# A minibinder for a DUF3224 domain-containing protein

The target is a DUF3224 domain-containing protein from Candidatus Rokubacteria bacterium.

Target sequence: MFRTVFRGGEVRASVELEGDGVAVLESEVQVTGKGTFVESGTISYGDAGRVTFRTVGQGVTGPSAIAGLRHGAVIWEVTQGEGRLAGARGFITSNFTVGPDGQVTDNHFVRLFLP

Starting binder sequence: MNKTYKKEYEYELDGEKVLDIFIFSEDNFLDDEEFDELFDKNKSYKGILFVFFFLSEDYVTFVIFRIDDDISVYIETFSVDDFFDDIFDFFQ

This is the structural model for those sequences.
């Protein structure tokens, strides 16, 4: 369950990972146009480690097939890994929705190349 | 109750160690066997990277990232009933 707080372009989201503690995303979002943005920040994966990331190109948002629900996606490059993820490189994709009250649901695919 | 589901795959791809992680913020409507089959078919596919996202029991959306020379994001929505047939036609 991601709980997202947005304030002045800053994002904090957390999710409980069953059996693995809490994953925490902290980032800064900058709007770059109508329905476009860039984002950079960190994700910690509980005891597994932490990654630092930045946006590749731009993220996008727009309407979805469901009325009142906006849809968005973004790809991030992993620029640094820490802990058990030290030396990791790779990317993260985020596929998310934004409800009429601003509630965000966010799904990730992460691909890390380990040294 | 809403749970976060995580699926992890650790394997070798073209001589490199890879850790793939899927983190879902809602229930995944594919069962584990269906998900594993789709992942195995597509994990080595180059040039296009996609992420599944379920909008409801009736609709699934995925995002396609084109990585070659021009990064593009495409958002397509399919009915859950037709998802597997439609996704392969889309990638042709």
């Amino acid at each position: 369950m991601f709980r997202t707080v947005f304030r002045g372009g800053e994002v904090r989201a957390s999710v409980e990972l069953e059996g693995d503690g809490v994953a925490v995303l902290e980032s800064e979002v900058q709007v770059t146009g109508k329905g476009t943005f860039v984002e950079s920040g960190t994700i910690s994966y509980g005891d597994a480690g932490r990654v630092t990331f930045r946006t590749v190109g731009q993220g996008v948002t727009g309407p979805s097939a469901i009325a009142g629900l906006r849809h968005g996606a973004v790809i991030w490059e992993v620029t640094q890994g820490e802990g058990r993820l030290a030396g990791a490189r790779g990317f993260i994709t985020s596929n998310f929705t934004v409800g009429p009250d601003g509630q965000v649901t966010d799904n990730h695919f992460v691909r890390l190349f380990l040294p | 109750m809403n749970k976060t589901y995580k699926k992890e795959y650790e394997y070798e791809l073209d001589g490199e160690k890879v850790l793939d992680i899927f983190i879902f913020s809602e229930d995944n409507f594919l069962d584990d066997e269906e998900f594993d089959e789709l992942f195995d078919k597509n994990k080595s596919y180059k040039g296009i990277l996609f992420v599944f996202f379920f909008l409801s029991e009736d609709y699934v959306t995925f995002v396609i990232f084109r990585i070659d020379d021009d990064i593009s994001v495409y958002i397509e929505t399919f009915s859950v009933d037709d998802f597997f047939d439609d996704i392969f036609d889309f990638f042709q």

Every structure and outcome here is a model's prediction, not an experimental result.

1. With asparagine in place of the binder's Lys3 and tyrosine in place of its Glu26, predicted affinity decreases relative to the starting design, which remains the reference. The old loop residues graze target Met1 and Thr105, while neither replacement makes a lasting contact. Binder Thr4 and Ser25 also lose hydrogen bonds to the target, which may contribute.

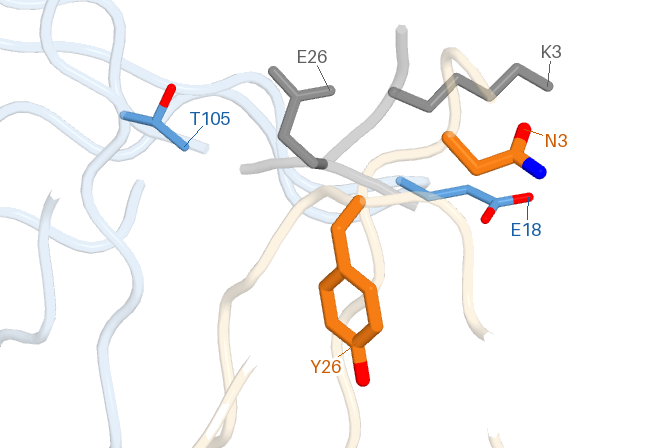
Asparagine in place of Lys3 and tyrosine in place of Glu26, with old side chains gray, new ones orange, and target Glu18 and Thr105 blue. Throughout, dashed lines are the polar contacts of just the one model drawn; some don't hold up in repeat predictions, and the text doesn't count them.

2. The binder is modified through isoleucine in place of Thr4, glutamine in place of Asn28 and asparagine in place of Val51, and its predicted affinity rises. Where valine only rests against target Thr93, Asn51 hydrogen-bonds with target Thr93, Asn95 and Asn107, suggesting that an amide suits this polar patch. Ile4 gains a backbone bond to target Glu18 and Gln28 meets target Met1, so the credit cannot be assigned to one change. This design becomes the reference.

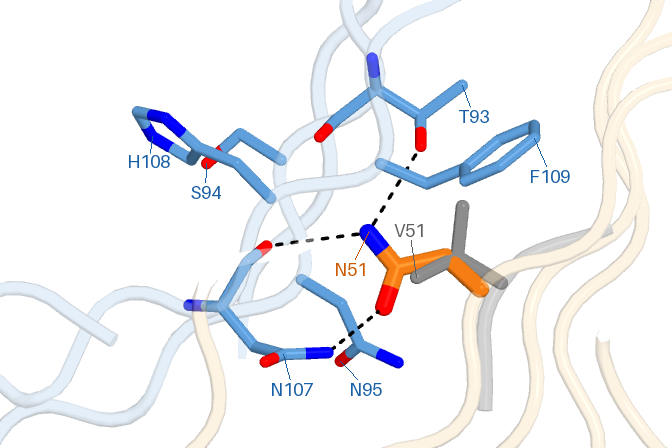
Asparagine in place of Val51, with target Thr93, Asn95 and Asn107.

3. Here alanine in place of Asn2, glutamine in place of Glu8 and histidine in place of Tyr59 keep predicted binding steady. Faint contacts with target Arg3 and Ala48 disappear and the contact with target Ala65 loosens, so these seem to matter little. The reference stands.

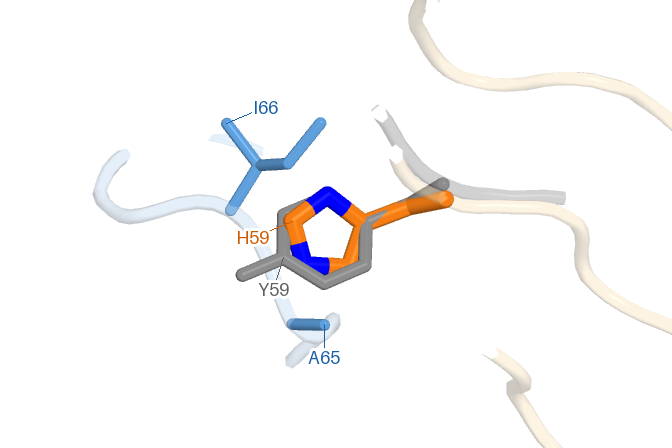
Histidine in place of Tyr59, with target Ala65 and Ile66.

4. Computed affinity with valine in place of Phe22, leucine in place of Asn51 and isoleucine in place of Tyr59 decreases sharply. Leucine lies against the polar patch but cannot form asparagine's side-chain hydrogen bonds, a plausible cause. Val22 also offers target Phe109 a smaller surface, and Ile59 only skims target Ala65. The changes are dropped.

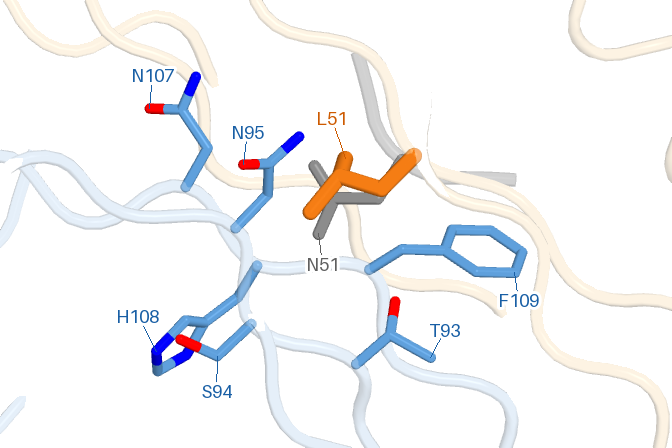
Leucine in place of Asn51, with target Thr93, Asn95, Asn107 and Phe109.

5. The binder receives valine in place of Glu8 and isoleucine in place of Phe53, and its modelled affinity rises. Val8 has no stable target contact. Ile53 gives up target Met1 but keeps target Asn95, Phe96, Thr97, Thr105 and Asn107, while binder Ile23 regains a backbone bond to target His108. The smaller side chain may let the strands settle together, though neither change is tested alone. Both enter the reference.

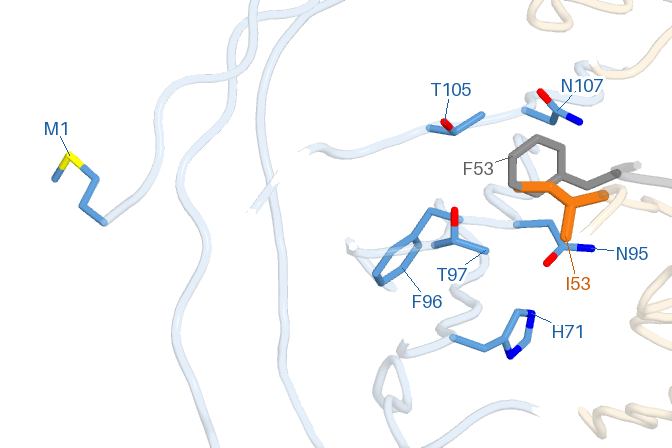
Isoleucine in place of Phe53, with target Asn95, Phe96, Thr97 and Thr105.

6. Here valine in place of Ile53 leaves expected binding about level. Valine retains target Asn95 and Thr97 but loses target Phe96, Thr105 and Asn107. Those contacts may be dispensable, or offset by a new one between binder Leu55 and target Ser64. The reference keeps isoleucine.

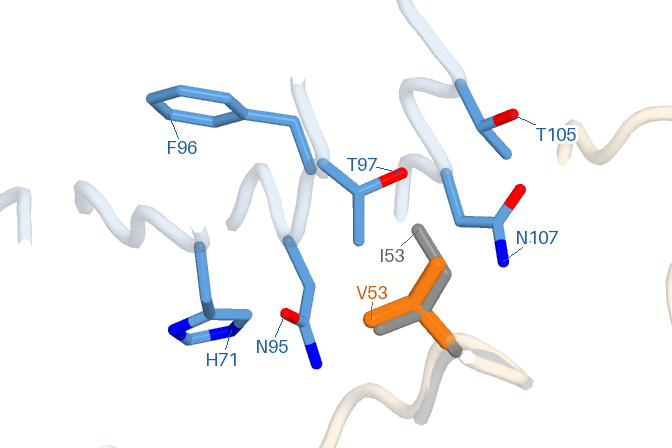
Valine in place of Ile53, with target Asn95, Phe96 and Thr97.

7. Predicted affinity with isoleucine in place of Val8, leucine in place of Ile21 and glutamine in place of Tyr59 is maintained. Leu21 preserves both the packing against target Tyr45 and Val110 and the backbone bond to the latter, so either aliphatic shape appears to fit. Position 8 stays out of steady contact, and Gln59 only brushes target Ala65 and Ile66. The reference is unchanged.

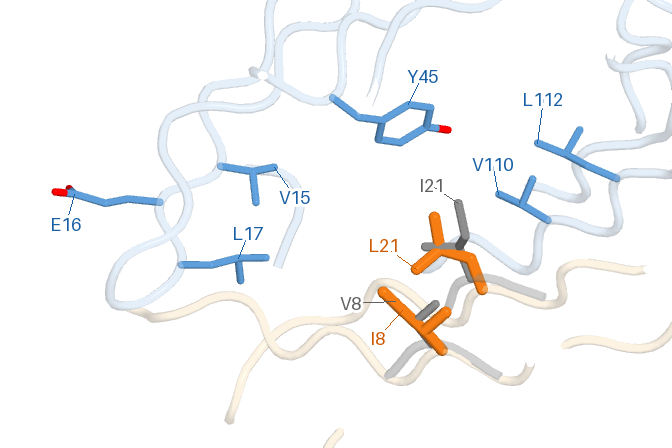
Leucine in place of Ile21 and isoleucine in place of Val8, with target Leu17, Tyr45 and Val110.

8. It is through glutamine in place of Asn51 that the binder is modified, and its predicted affinity falls steeply. Glutamine still bonds to the side chain of target Thr93, but the hydrogen bonds to target Asn95 and to the target backbone at Thr93 and Asn107 are lost. Since the only difference is one methylene group, the amide's exact reach appears critical. Asparagine stays.

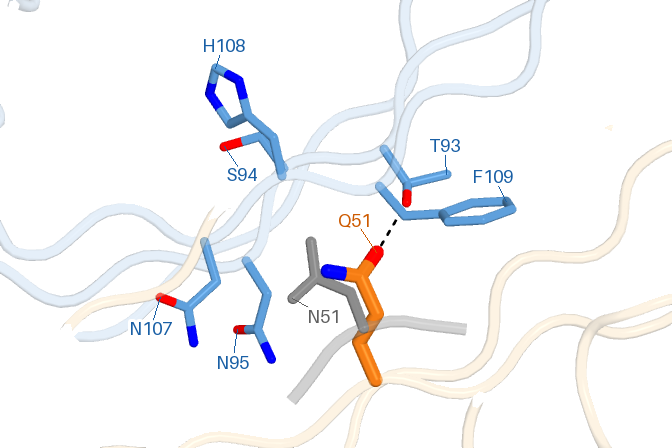
Glutamine in place of Asn51, with target Thr93, Asn95 and Asn107.

9. Here lysine in place of Tyr5, tyrosine in place of Phe39 and tryptophan in place of Phe52 raise computed binding. Lys5 lightly meets the oppositely charged target Glu18, Tyr39 grazes target Arg111, and Trp52 keeps the backbone bond to target Asn107. These modest differences do not clearly explain the gain. All three changes join the reference.

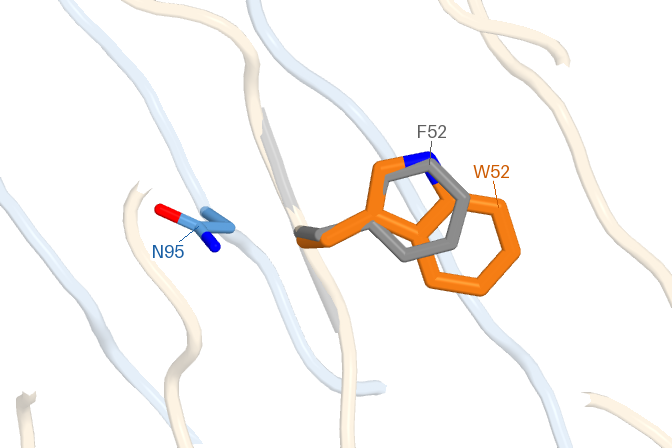
Tryptophan in place of Phe52, with target Asn95.

10. Modelled affinity with alanine in place of Asn42, aspartate in place of Glu57 and proline in place of Thr61 decreases. Ala42 loses hold of target Phe109 and Arg111. Pro61 still meets target His71 but loses the backbone bond to target Asn95, perhaps because proline lacks an amide hydrogen. Either loss could matter, whereas position 57 makes no lasting contact in either form. The reference stands.

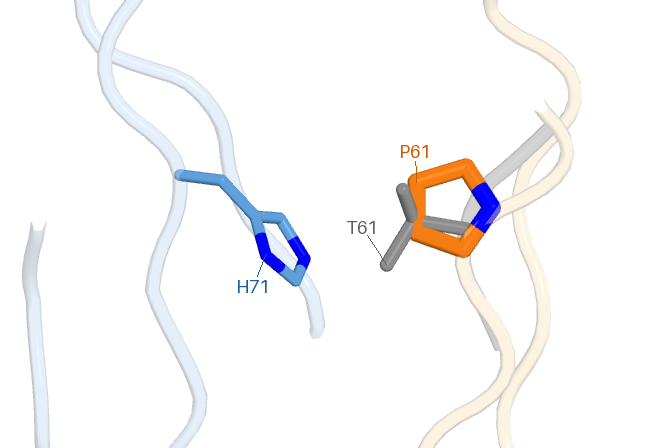
Proline in place of Thr61, with target His71.

11. The binder takes isoleucine in place of Lys6, threonine in place of Asn51 and isoleucine in place of Leu55, and its expected affinity falls greatly. Thr51 bonds to target Asn95 but not to target Thr93 or Asn107, suggesting that polarity alone is insufficient. Position 6 also loses its salt bridge to target Asp20, and position 55 its contact with target Leu69. None of the changes is kept.

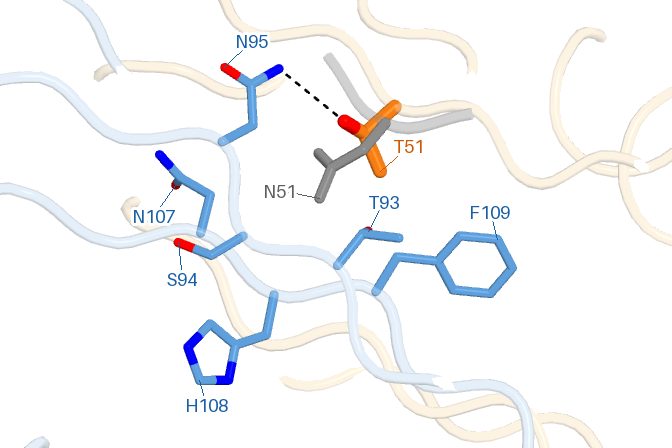
Threonine in place of Asn51, with target Thr93, Asn95, Asn107 and Phe109.

12. Here isoleucine in place of Lys6, alone, keeps predicted binding steady. Contact with target Leu17 survives, and the lost salt bridge to target Asp20 appears dispensable. This points to position 51 or 55 as the source of the preceding decline. The reference retains lysine.

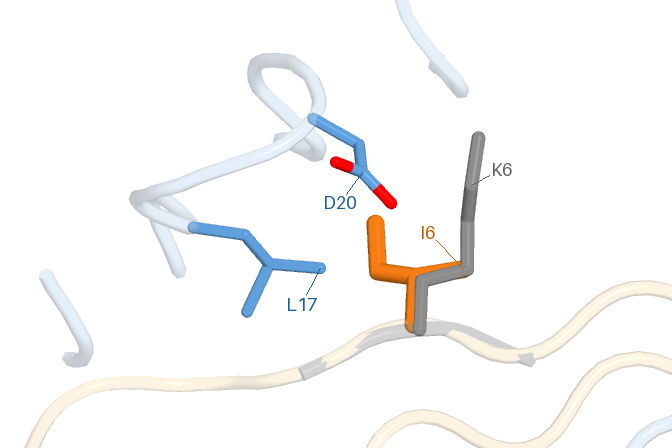
Isoleucine in place of Lys6, with target Leu17 and Asp20.

13. Computed affinity with leucine in place of Lys7 is maintained. Neither side chain engages the target consistently, which probably explains why removing the charge has little effect. The change is not adopted.

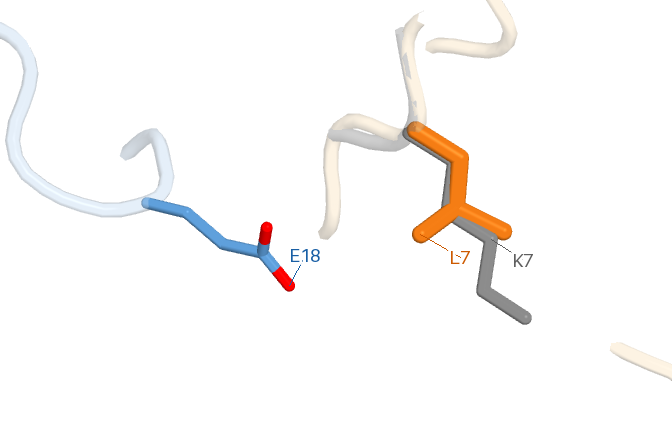
Leucine in place of Lys7, with target Glu18.

14. The binder is modified through valine in place of Asn51, phenylalanine in place of Trp52 and glycine in place of Ile71, and its predicted affinity falls sharply. Valine removes the side-chain hydrogen bonds at the polar patch, Phe52 loses the backbone bond to target Asn107, and glycine leaves no side chain to meet target Val56. The binder also shifts on the target, so the causes are hard to separate. The reference stands.

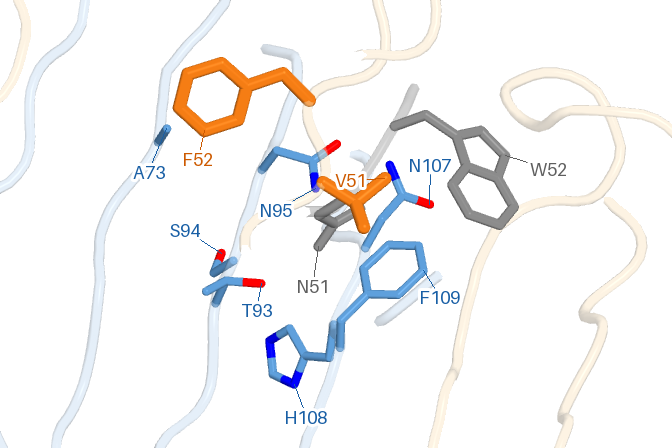
Valine in place of Asn51 and phenylalanine in place of Trp52, with target Ala73, Thr93, Asn95 and Asn107.

15. Here proline in place of Lys17 and arginine in place of Thr77 lower modelled binding. Pro17 keeps the backbone bond to target Leu114 but loses lysine's packing against it, and may strain the pairing strand. Arg77 trades a faint contact with target Ala65 for one with target Pro63. Both changes are discarded.

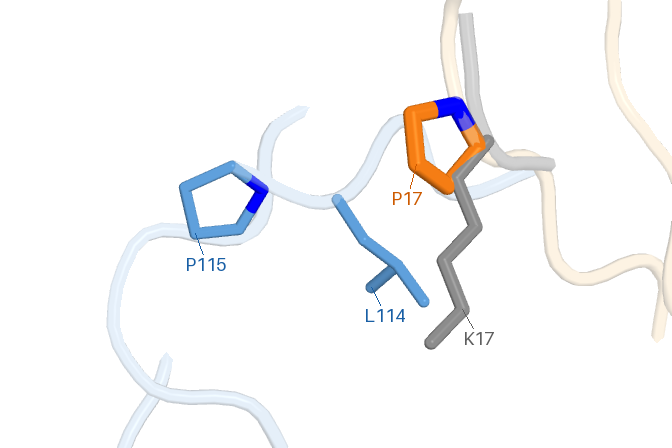
Proline in place of Lys17, with target Leu114 and Pro115.

16. Expected affinity with valine in place of Met1, tyrosine in place of Ile48 and valine in place of Leu55 decreases. Leucine spans target Ile66 and Leu69, whereas Val55 reaches only the latter, so this hydrophobic loop may prefer the longer side chain. Tyr48 also loses a marginal contact with target Arg111, and binder position 1 remains uninvolved. The reference is unchanged.

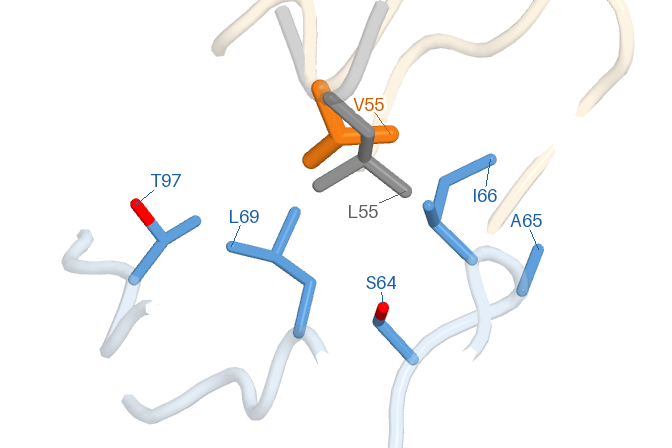
Valine in place of Leu55, with target Ile66 and Leu69.

17. It is through proline in place of Lys46 that the binder is modified, and its predicted affinity rises. Lysine has no stable target contact in the reference, while the Pro46 backbone accepts a hydrogen bond from target Arg111. Binder Asn42 now bonds to that arginine through its side chain instead of its backbone. Proline may stiffen this loop in a suitable shape, and removing a positive charge near arginine may also help. The change is kept.

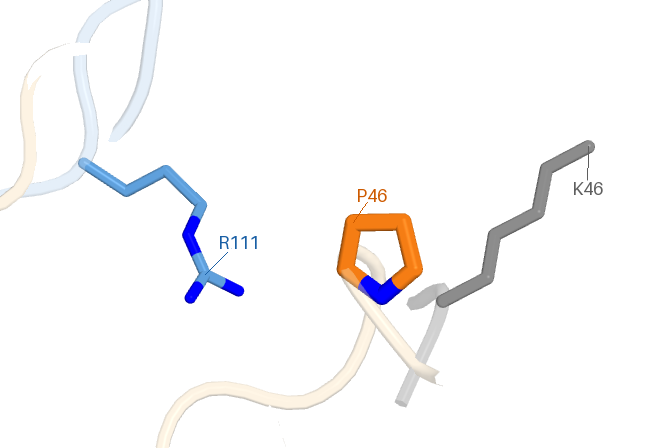
Proline in place of Lys46, with target Arg111.

Design 17 is the best overall, with predicted binding far stronger than at the start. It carries the changes from designs 2, 5, 9 and 17.

Final binder sequence: MNKIKKKVYEYELDGEKVLDIFIFSEDQFLDDEEFDELYDKNKSYPGILFNWIFLSEDYVTFVIFRIDDDISVYIETFSVDDFFDDIFDFFQ

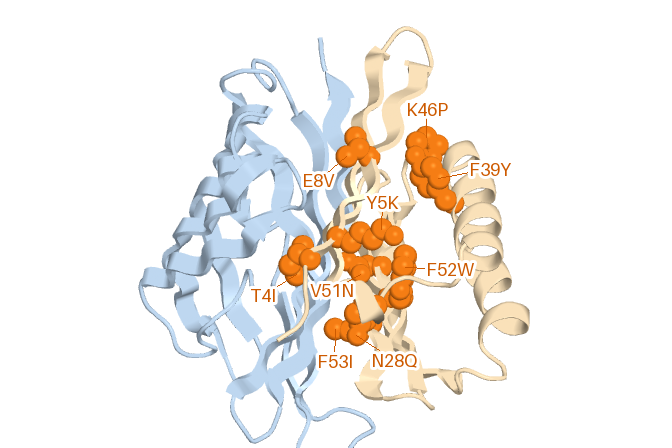
The final complex, with the target pale blue, the binder pale orange and side chains that differ from the start as orange spheres.

The predictions favor a binder whose strand from Lys17 to Ile23 pairs with the target backbone from His108 to Leu114, with isoleucine or leucine at binder position 21. They favor hydrophobic side chains across the adjoining sheet: Leu49 and Phe65 against target Phe91 and Ile75 respectively, isoleucine or valine at 53, and probably leucine at 55. Around target Arg111, the best model places binder Tyr11, Asp20, Asn42 and the backbone of Pro46.

The clearest preference is for asparagine at binder position 51, bonding to target Thr93, Asn95 and Asn107. Every design that replaces it is predicted to bind far more weakly, although only glutamine is tested alone. The predictions therefore favor leaving it intact and, less certainly, avoiding proline at binder strand positions 17 and 61 and keeping the side chains at 42 and 71.